# Antibody contacts with a Flavobacteriaceae STAS domain

The target was a STAS domain-containing protein from Flavobacteriaceae.

Target sequence: MALKIKENNGIFEISGRLSSSNSFQVRKYFEVILKMKHYVRISLEQLDGMDIGSVFEFRALIMYAARRGRVVNFVGDENRRIRGAFLGAGVDLMSYNTMKVTS

Starting antibody Fv: VH: EVQLQQSGAELVKPGASVKLSCKASGYTKNILLMYWVKQRPGQGPEWIGEIIPLLDETKFNEKFKSKATLTVDKSSSTAYIQLSSLTSEDSAVYYCSSIYFDEDEGRFRFYWGQGTTLTVSS VL: DVVMTQTPKFLLVSAGDRVTITCKASQSVDDELAWYQQKPGQSPKLLIYYANNRNTGVPDRFTGSGYGTDFTFTISAVQAEDLAVYFCQQSFSSPRTFGGGTKLEIK

Folding the sequences together gives this model.
Amino acid sequence: MALKIKENNGIFEISGRLSSSNSFQVRKYFEVILKMKHYVRISLEQLDGMDIGSVFEFRALIMYAARRGRVVNFVGDENRRIRGAFLGAGVDLMSYNTMKVTS
Amino acid sequence: EVQLQQSGAELVKPGASVKLSCKASGYTKNILLMYWVKQRPGQGPEWIGEIIPLLDETKFNEKFKSKATLTVDKSSSTAYIQLSSLTSEDSAVYYCSSIYFDEDEGRFRFYWGQGTTLTVSS
Amino acid sequence: DVVMTQTPKFLLVSAGDRVTITCKASQSVDDELAWYQQKPGQSPKLLIYYANNRNTGVPDRFTGSGYGTDFTFTISAVQAEDLAVYFCQQSFSSPRTFGGGTKLEIK
Repeated sequence: MALKIKENNGIFEISGRLSSSNSFQVRKYFEVILKMKHYVRISLEQLDGMDIGSVFEFRALIMYAARRGRVVNFVGDENRRIRGAFLGAGVDLMSYNTMKVTS
Repeated sequence: EVQLQQSGAELVKPGASVKLSCKASGYTKNILLMYWVKQRPGQGPEWIGEIIPLLDETKFNEKFKSKATLTVDKSSSTAYIQLSSLTSEDSAVYYCSSIYFDEDEGRFRFYWGQGTTLTVSS
Repeated sequence: DVVMTQTPKFLLVSAGDRVTITCKASQSVDDELAWYQQKPGQSPKLLIYYANNRNTGVPDRFTGSGYGTDFTFTISAVQAEDLAVYFCQQSFSSPRTFGGGTKLEIK
């Protein structure tokens, strides 16, 4: 259940549970990475759980990246343990993989 | 908890180079970044640059790009700053600082070393 | 570089007074604004990060607020041990930059 972030071959894998207690800080973690990297891939495949607020934090991360001319891609959409949060939020993070936001 | 232990004070001559160290000990995993700050007496701090050890990526303040080289030895969790072609303008206290992500608490932790006094004197 | 204009530069107050320090950024830094305390002869100590998050072990009398360009740091009831120089610092843009500092003295 402890949150863990690992990087392997350019993919950041998050495991454990995302909730209101940690999701803001996790977004800020990746914002720090995006100051150094133009492209960040994040896998949600190993998450045990995710709440609606966490989905909104990750949407905010995508918008942050876009404002800086950078890209965040989310993968692991087949993870059934987090599907309820995406449905509840009405957000498909993978739909943003091709979106650009101009200033 | 992470503790940052910096190397001892240095007295060097103009024109020399010096390498200062900052060792992270205690809990050494999940350090997100380490950075260096210069502070001259009676002045505010200046950010020199930073390393994200996981990415082996650095970023510099352009003011220090030709003066400083930043490295990390990941096996010992030790960051280094090398200062070249020393002048009296380089006399200062040099601090290292780290941001670490505490996975158990899901939050950032922030640490500062005690500082290393560098004196450049003829 | 993002310029952080910190005011006031100097405060002389009595114990128990409310202290307010402001920082204005030359461009938006979102919430990436920190407040540091530096006592004489010591390294900086982080008090507030991401504009309003109190660091572990920091007393409740220290608070921060703001977003974008205008930031405020408050000590609700100053104590003698709060004698220090206080700095804001933005982390939004490279290079990270500090405000000019506020020297706080207690009567």

All structures and binding effects here were computed, and only experiments could confirm them. Numbering is sequential along each chain, with H: and L: marking the antibody's heavy and light chains and target residues left unprefixed.

## CDR-H3 and the neighboring light-chain loops

Trial 1 combined H:Gly106Leu with L:Tyr49Asn and was predicted to bind far worse than the starting design. The CDR-H3 glycine had lain lightly against Ser21, Asn22 and Gln25, and the framework tyrosine had grazed Gln25. The variant could not be placed reliably on the target, so its contacts offered no explanation. The start remained the working design.

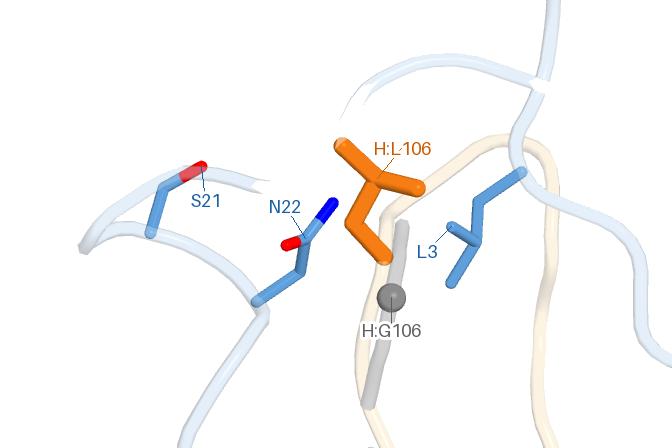
H:Gly106Leu near Leu3, Ser21 and Asn22, with the old side chain gray, the new one orange and target residues blue. Dashes in these pictures mark polar contacts in a single prediction; some don't hold up in repeat predictions, and the text doesn't count them.

In trial 2, H:Leu32Gly, H:Arg107Ser and L:Phe92Leu were strongly disfavored by the calculation. The original side chains had rested on Tyr29 and Val32, on Gln25, and on Arg68, respectively. Every replacement was smaller, and lost packing may explain why no dependable binding arrangement emerged.

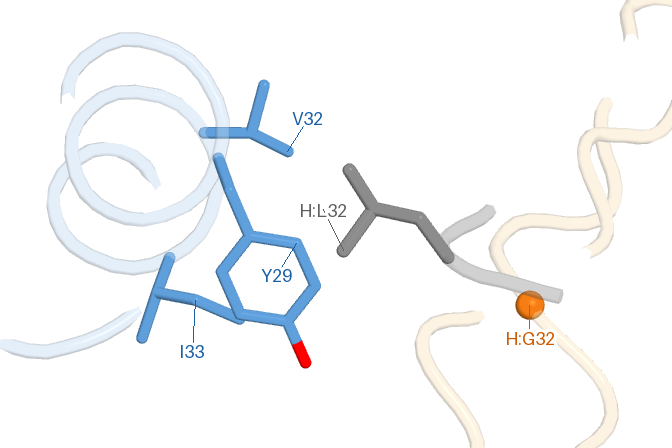
H:Leu32Gly with Tyr29, Val32 and Ile33, the variant overlaid on the earlier design's pose.

Trial 3 paired L:Asn53Arg with L:Phe92Tyr and was predicted to strengthen binding. In CDR-L2, the longer arginine lay against Phe24, which asparagine had only brushed; arginine's flat, charged end is well suited to an aromatic ring. In CDR-L3, the tyrosine kept the backbone hydrogen bond to Arg68 but no longer packed against it. Elsewhere, H:Glu57 gained a salt bridge to Lys37, while H:Arg107 eased away from Gln25. Both edits entered the working design, their separate contributions unknown.

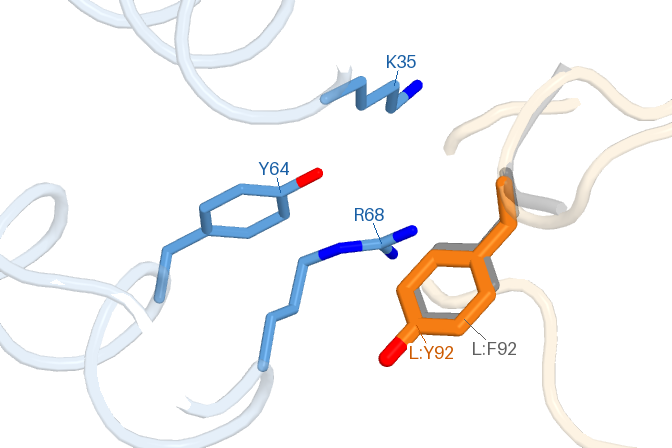
L:Phe92Tyr beside Lys35, Tyr64 and Arg68.

The edits of trial 4, H:Thr58Gln and H:Arg107Pro, were predicted to be deleterious and were dropped. Old and new residues alike only skimmed the target, at Met36 and Gln25 respectively. However, Gln25 lost its hydrogen bonds to L:Tyr49 and the backbone of H:Phe108, and H:Glu103 lost one to the backbone of Ile5. Proline's rigid ring may have shifted CDR-H3 enough to disturb its neighbors.

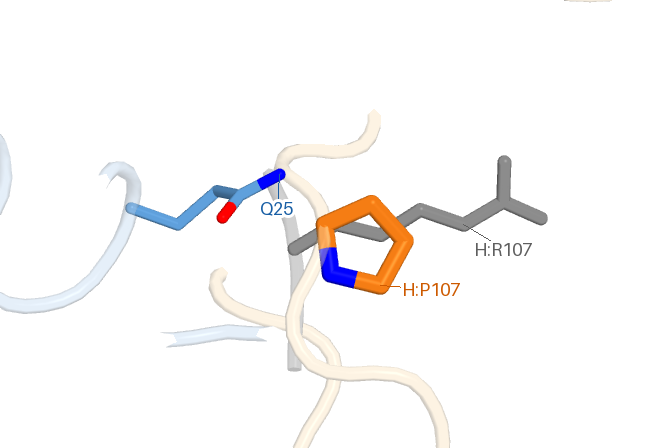
H:Arg107Pro next to Gln25.

## The target's lysines and arginines

Trial 5 introduced H:Leu55Asp and L:Tyr92Ser, which were predicted to destabilize the complex. The CDR-H2 aspartate formed a salt bridge with Lys37 but gave up leucine's packing on Ile33 and Lys37. H:Glu57 lost its own bridge to that lysine, so the charge pair had merely changed hands, and H:Ile52 also left Ile33. The serine lacked the tyrosine's backbone hydrogen bond to Arg68. Gains elsewhere, including a bridge from L:Asp30 to Arg68, apparently did not compensate, and neither edit was kept.

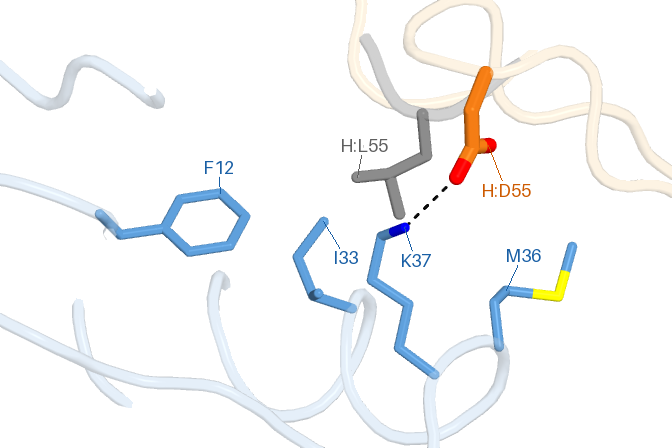
H:Leu55Asp among Phe12, Ile33, Met36 and Lys37.

With L:Asp31Ala, L:Tyr50Ser and L:Tyr92Arg, trial 6 was predicted to bind much worse and gave no trustworthy model of the complex. The edits removed the acid paired with Lys28 and the ring covering Phe24 and Lys28. They also put a positive charge where the tyrosine had sat beside Arg68. Any of these could have been costly, and the working design stayed unchanged.

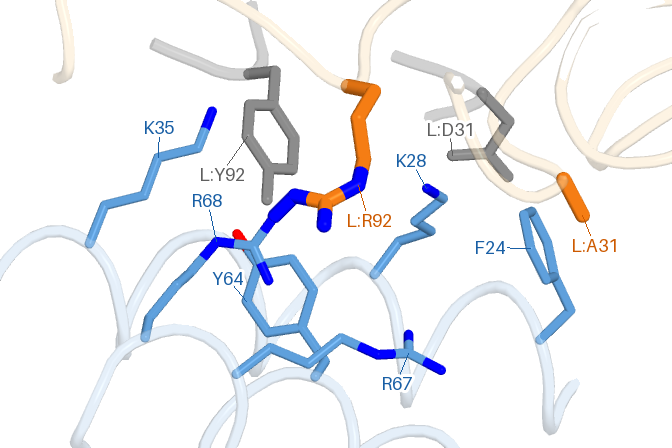
L:Tyr92Arg and L:Asp31Ala with Phe24, Lys28, Lys35, Tyr64, Arg67 and Arg68.

## The helix face around Tyr29

Trial 7, H:Leu32Phe with L:Asp30Glu, was favored by the calculation. The CDR-H1 phenylalanine kept leucine's contacts with Tyr29 and Val32 and also reached Ile33, plausibly covering this hydrophobic patch more fully. The longer acid in CDR-L1 preserved the salt bridge to Arg67. L:Glu32 gained a hydrogen bond to Tyr64, while H:Phe108 lost its packing on Gln25. The pair was carried into the working design.

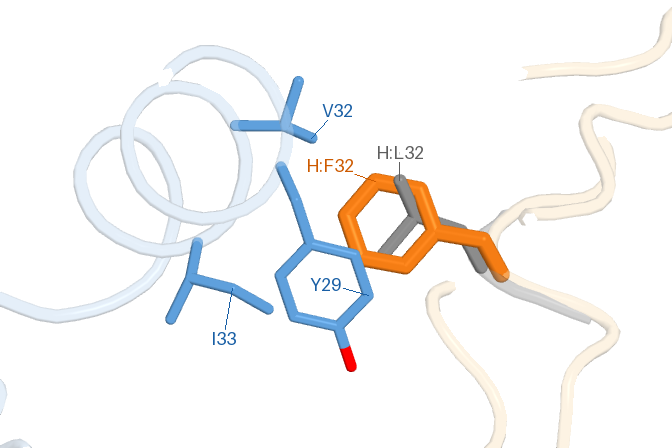
H:Leu32Phe against Tyr29, Val32 and Ile33.

Trial 8 made the reversion H:Phe32Leu alongside H:Gly106Leu and was predicted to weaken binding sharply. The leucine at H:32 fell short of Ile33 again. The one at H:106 pressed on Asn22, and elsewhere in that loop H:Phe101 lost Ile5 and Val26 and H:Phe108 lost its backbone hydrogen bond to Gln25. This suggested that the bulk had displaced CDR-H3, although the reversion may have shared the blame. Both edits were discarded.

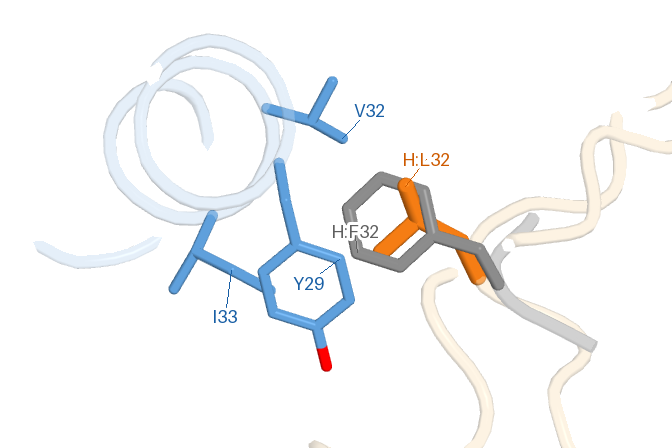
H:Phe32Leu with Tyr29, Val32 and Ile33.

In trial 9, H:Tyr100His, H:Phe108Leu and L:Glu32Asp were together predicted to stabilize the complex. Neither residue at H:100 made lasting contact with the target. The leucine reproduced phenylalanine's packing on Lys28 and Tyr29 and its backbone hydrogen bond to Gln25, so a ring appeared unnecessary there. The shorter aspartate held the salt bridge to Lys35 without lying close to Glu31, possibly easing repulsion, though it lost the hydrogen bond to Tyr64.

Other changes were mixed. L:Tyr92 settled against Tyr64, but L:Asp31 now approached Glu31, H:Phe101 lost Gln25 and Val26, and H:Glu103 lost its bond to Ile5. The contacts did not clearly account for the gain, and all three edits joined the working design.

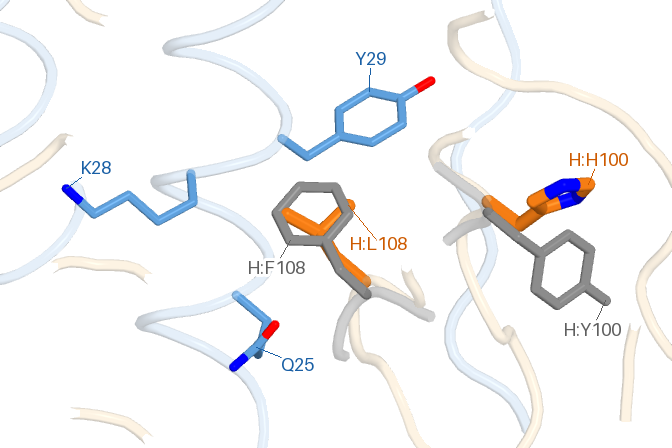
H:Phe108Leu and H:Tyr100His with Gln25, Lys28 and Tyr29.

Trial 10 tested H:Leu108Lys and L:Arg53Ala, which were predicted to be highly deleterious and were not retained. The variant's position on the target was too uncertain to read new contacts. Lysine would have brought a like charge to the site on Lys28 and Tyr29, and alanine was probably too short to reach Phe24 as arginine had.

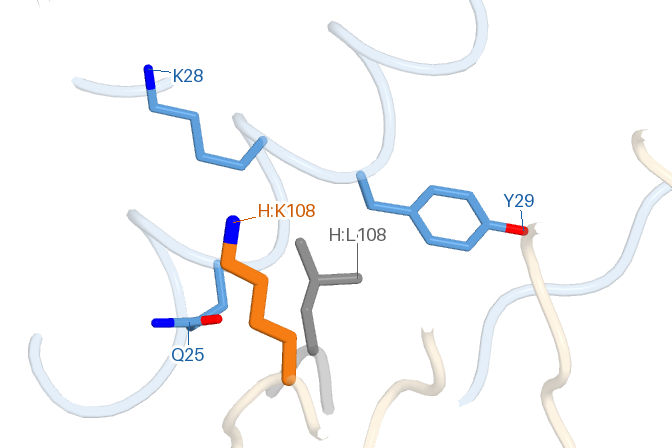
H:Leu108Lys with Gln25, Lys28 and Tyr29, the variant overlaid on the earlier design's pose.

## CDR-H2 and CDR-H3 on either side of the helix

H:Glu50Asp and H:Gly106Lys, in trial 11, were predicted to bind far worse, with the antibody in a different pose. The glutamate had packed on Met36, whereas the aspartate paired with Arg67. The lysine lay near the like charge of Arg41, instead of at glycine's site by Leu3 and Asn22. These contacts probably reflected the rearrangement more than they explained it, and the edits were set aside.

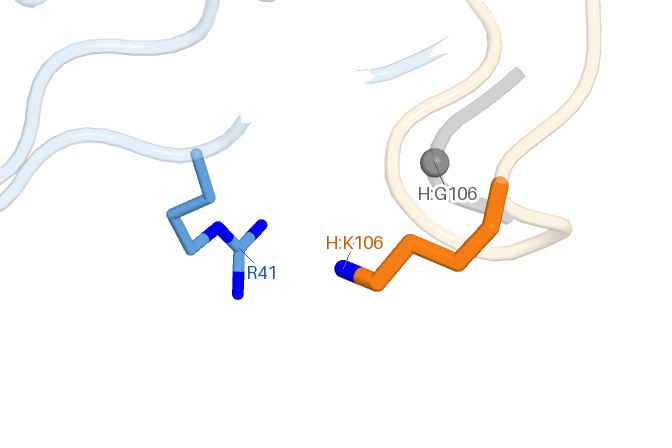
H:Gly106Lys near Arg41, with the old binder overlaid on the new pose.

The calculation strongly disfavored trial 12, H:Leu54Phe with H:Arg107Val. The phenylalanine kept leucine's contact with Glu7 and added Phe12, while valine packed on Gln25 as arginine had. Nothing in these contacts explained so large a drop. The working design stood.

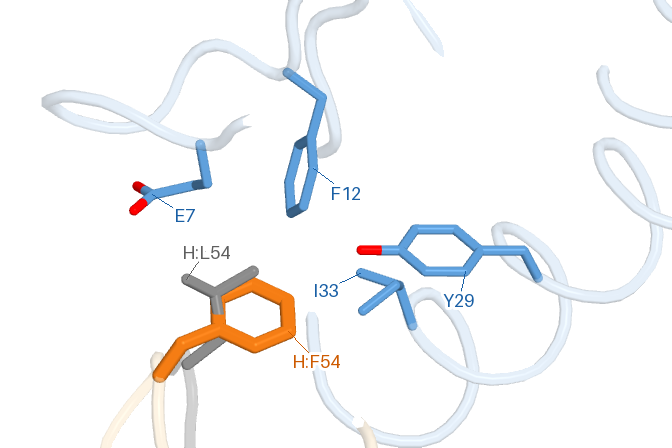
H:Leu54Phe among Glu7, Phe12, Tyr29 and Ile33.

Trial 13 combined H:Glu105Asp with H:Gly106Pro and was predicted to destabilize the complex greatly. The shorter acid lost glutamate's slight contact with Asn22, while proline packed on Leu3 and Asn22, which glycine had only grazed. Glycine allows backbone shapes that other residues adopt poorly, so the added contact may have come at the price of loop strain. Neither edit was adopted.

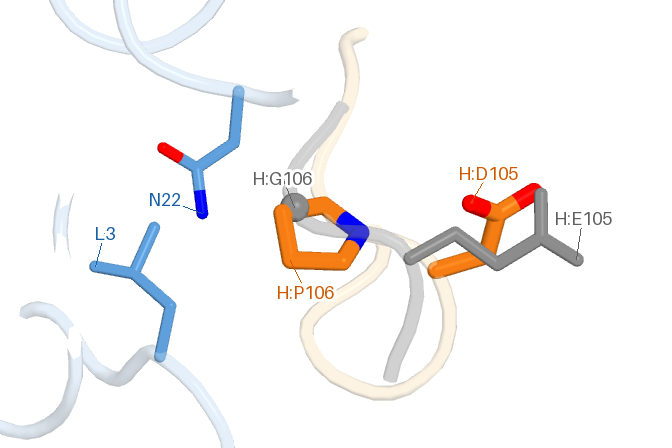
H:Gly106Pro and H:Glu105Asp beside Leu3 and Asn22.

For trial 14, H:Asp104Ser, H:Glu105Tyr and L:Tyr50Arg were predicted to weaken binding severely. The heavy-chain edits changed little directly: a faint contact with Ala2 disappeared and one with Asn22 persisted. The arginine still packed on Lys28 and formed a salt bridge with Glu31, but it abandoned Phe24 and sat close to the positive charges of Arg27 and Lys28. L:Asp31 also lost its bridge to Lys28, and H:Lys59 left Met36. These costs seemed to outweigh new light-chain contacts with Arg68, and the set was rejected.

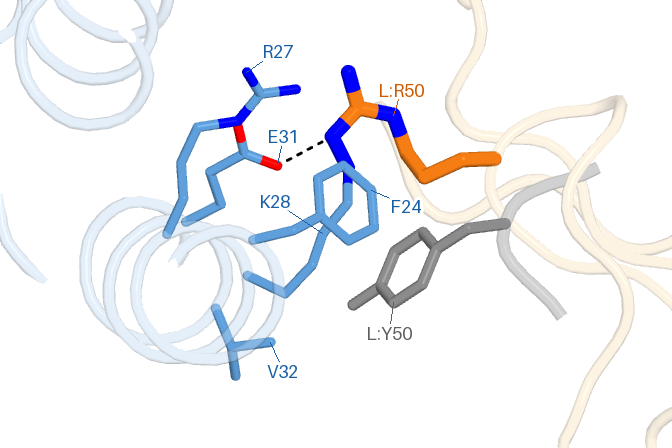
L:Tyr50Arg with Phe24, Arg27, Lys28, Glu31 and Val32.

Trial 15, H:Leu55Ile with H:Glu57Tyr, was predicted to bind worse and was not carried forward. Isoleucine stayed on Lys37 but missed Ile33, suggesting that shape mattered as well as hydrophobicity. Tyrosine exchanged the salt bridge to Lys37 for packing on Met36, and nearby H:Lys59 lost its hydrogen bond to the backbone of Lys35.

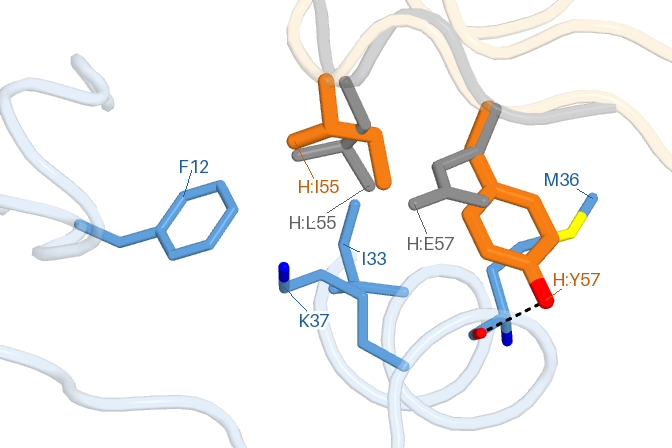
H:Leu55Ile and H:Glu57Tyr with Phe12, Ile33, Met36 and Lys37.

In trial 16, H:Phe101Ala, H:Leu108Asn and L:Tyr49Leu were predicted to be strongly deleterious, and no reliable pose was found. The phenylalanine had spanned Leu3, Ile5 and Tyr29, the leucine had covered Lys28 and Tyr29, and the tyrosine had merely brushed Gln25. Stripping hydrophobic cover from around Tyr29 was a likely cause. The working design was left as it was.

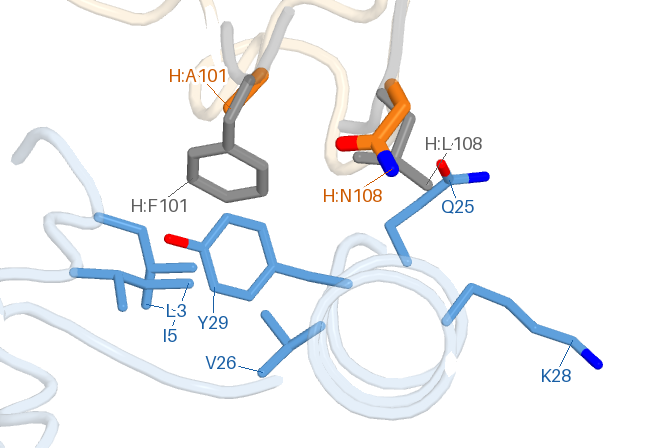
H:Leu108Asn and H:Phe101Ala with Leu3, Ile5, Gln25, Val26, Lys28 and Tyr29, the variant overlaid on the earlier design's pose.

Trial 17 paired H:Glu105Ile with H:Gly106Ser and was disfavored by the calculation. Isoleucine lost the light touch on Asn22, serine packed against that residue, and H:Leu108 slipped off Tyr29. The penalty was milder than in the trials with leucine, lysine or proline at H:106, consistent with a smaller disturbance of the loop, though the accompanying edits differed. The pair was not kept.

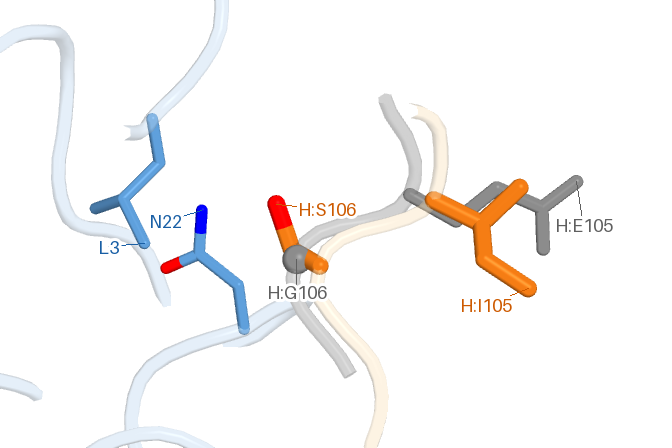
H:Gly106Ser and H:Glu105Ile near Leu3 and Asn22.

## The interface as a whole

The best design came from trial 9 and was predicted to bind far better than the start, with a confidently modelled interface. It carried H:Leu32Phe, H:Tyr100His, H:Phe108Leu, L:Asp30Glu, L:Glu32Asp, L:Asn53Arg and L:Phe92Tyr.

Final design: VH: EVQLQQSGAELVKPGASVKLSCKASGYTKNIFLMYWVKQRPGQGPEWIGEIIPLLDETKFNEKFKSKATLTVDKSSSTAYIQLSSLTSEDSAVYYCSSIHFDEDEGRLRFYWGQGTTLTVSS VL: DVVMTQTPKFLLVSAGDRVTITCKASQSVEDDLAWYQQKPGQSPKLLIYYANRRNTGVPDRFTGSGYGTDFTFTISAVQAEDLAVYFCQQSYSSPRTFGGGTKLEIK

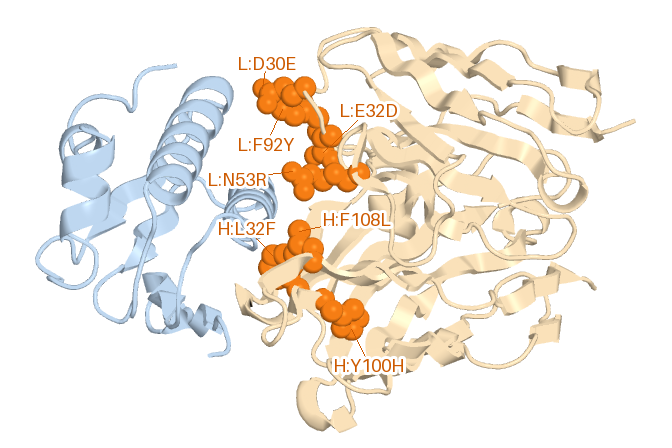
The whole final complex, with the target pale blue, the binder pale orange and side chains that differ from the start as orange spheres.

Every trial changed several residues, so the lessons for single positions are inferences. The predictions favored hydrophobic cover on the helix running from Phe24 to Met36: phenylalanine at H:32 over Tyr29, Val32 and Ile33, phenylalanine at H:101 linking Tyr29 with Leu3 and Ile5, and leucine at H:108 on Lys28 and Tyr29. H:Ile52 and H:Leu55 extended that cover along Ile33, Met36 and Lys37, while L:Tyr50 and L:Arg53 enclosed Phe24.

Around this core, they favored acids facing the target's basic residues: L:Glu30 with Arg67, L:Asp31 with Lys28, L:Asp32 with Lys35 and H:Glu57 with Lys37. Tyrosine suited L:92, beside Tyr64 and Arg68. The favored designs also kept backbone hydrogen bonds from H:108 to Gln25, L:91 to Lys35 and L:92 to Arg68.

The predictions argued against small or polar residues at the hydrophobic positions, positive charge near Lys28, and trading packing for a salt bridge. They also favored leaving H:Gly106 and H:Arg107 alone, since every variant that replaced either was predicted to bind worse, even when the new side chain made closer contact with the target.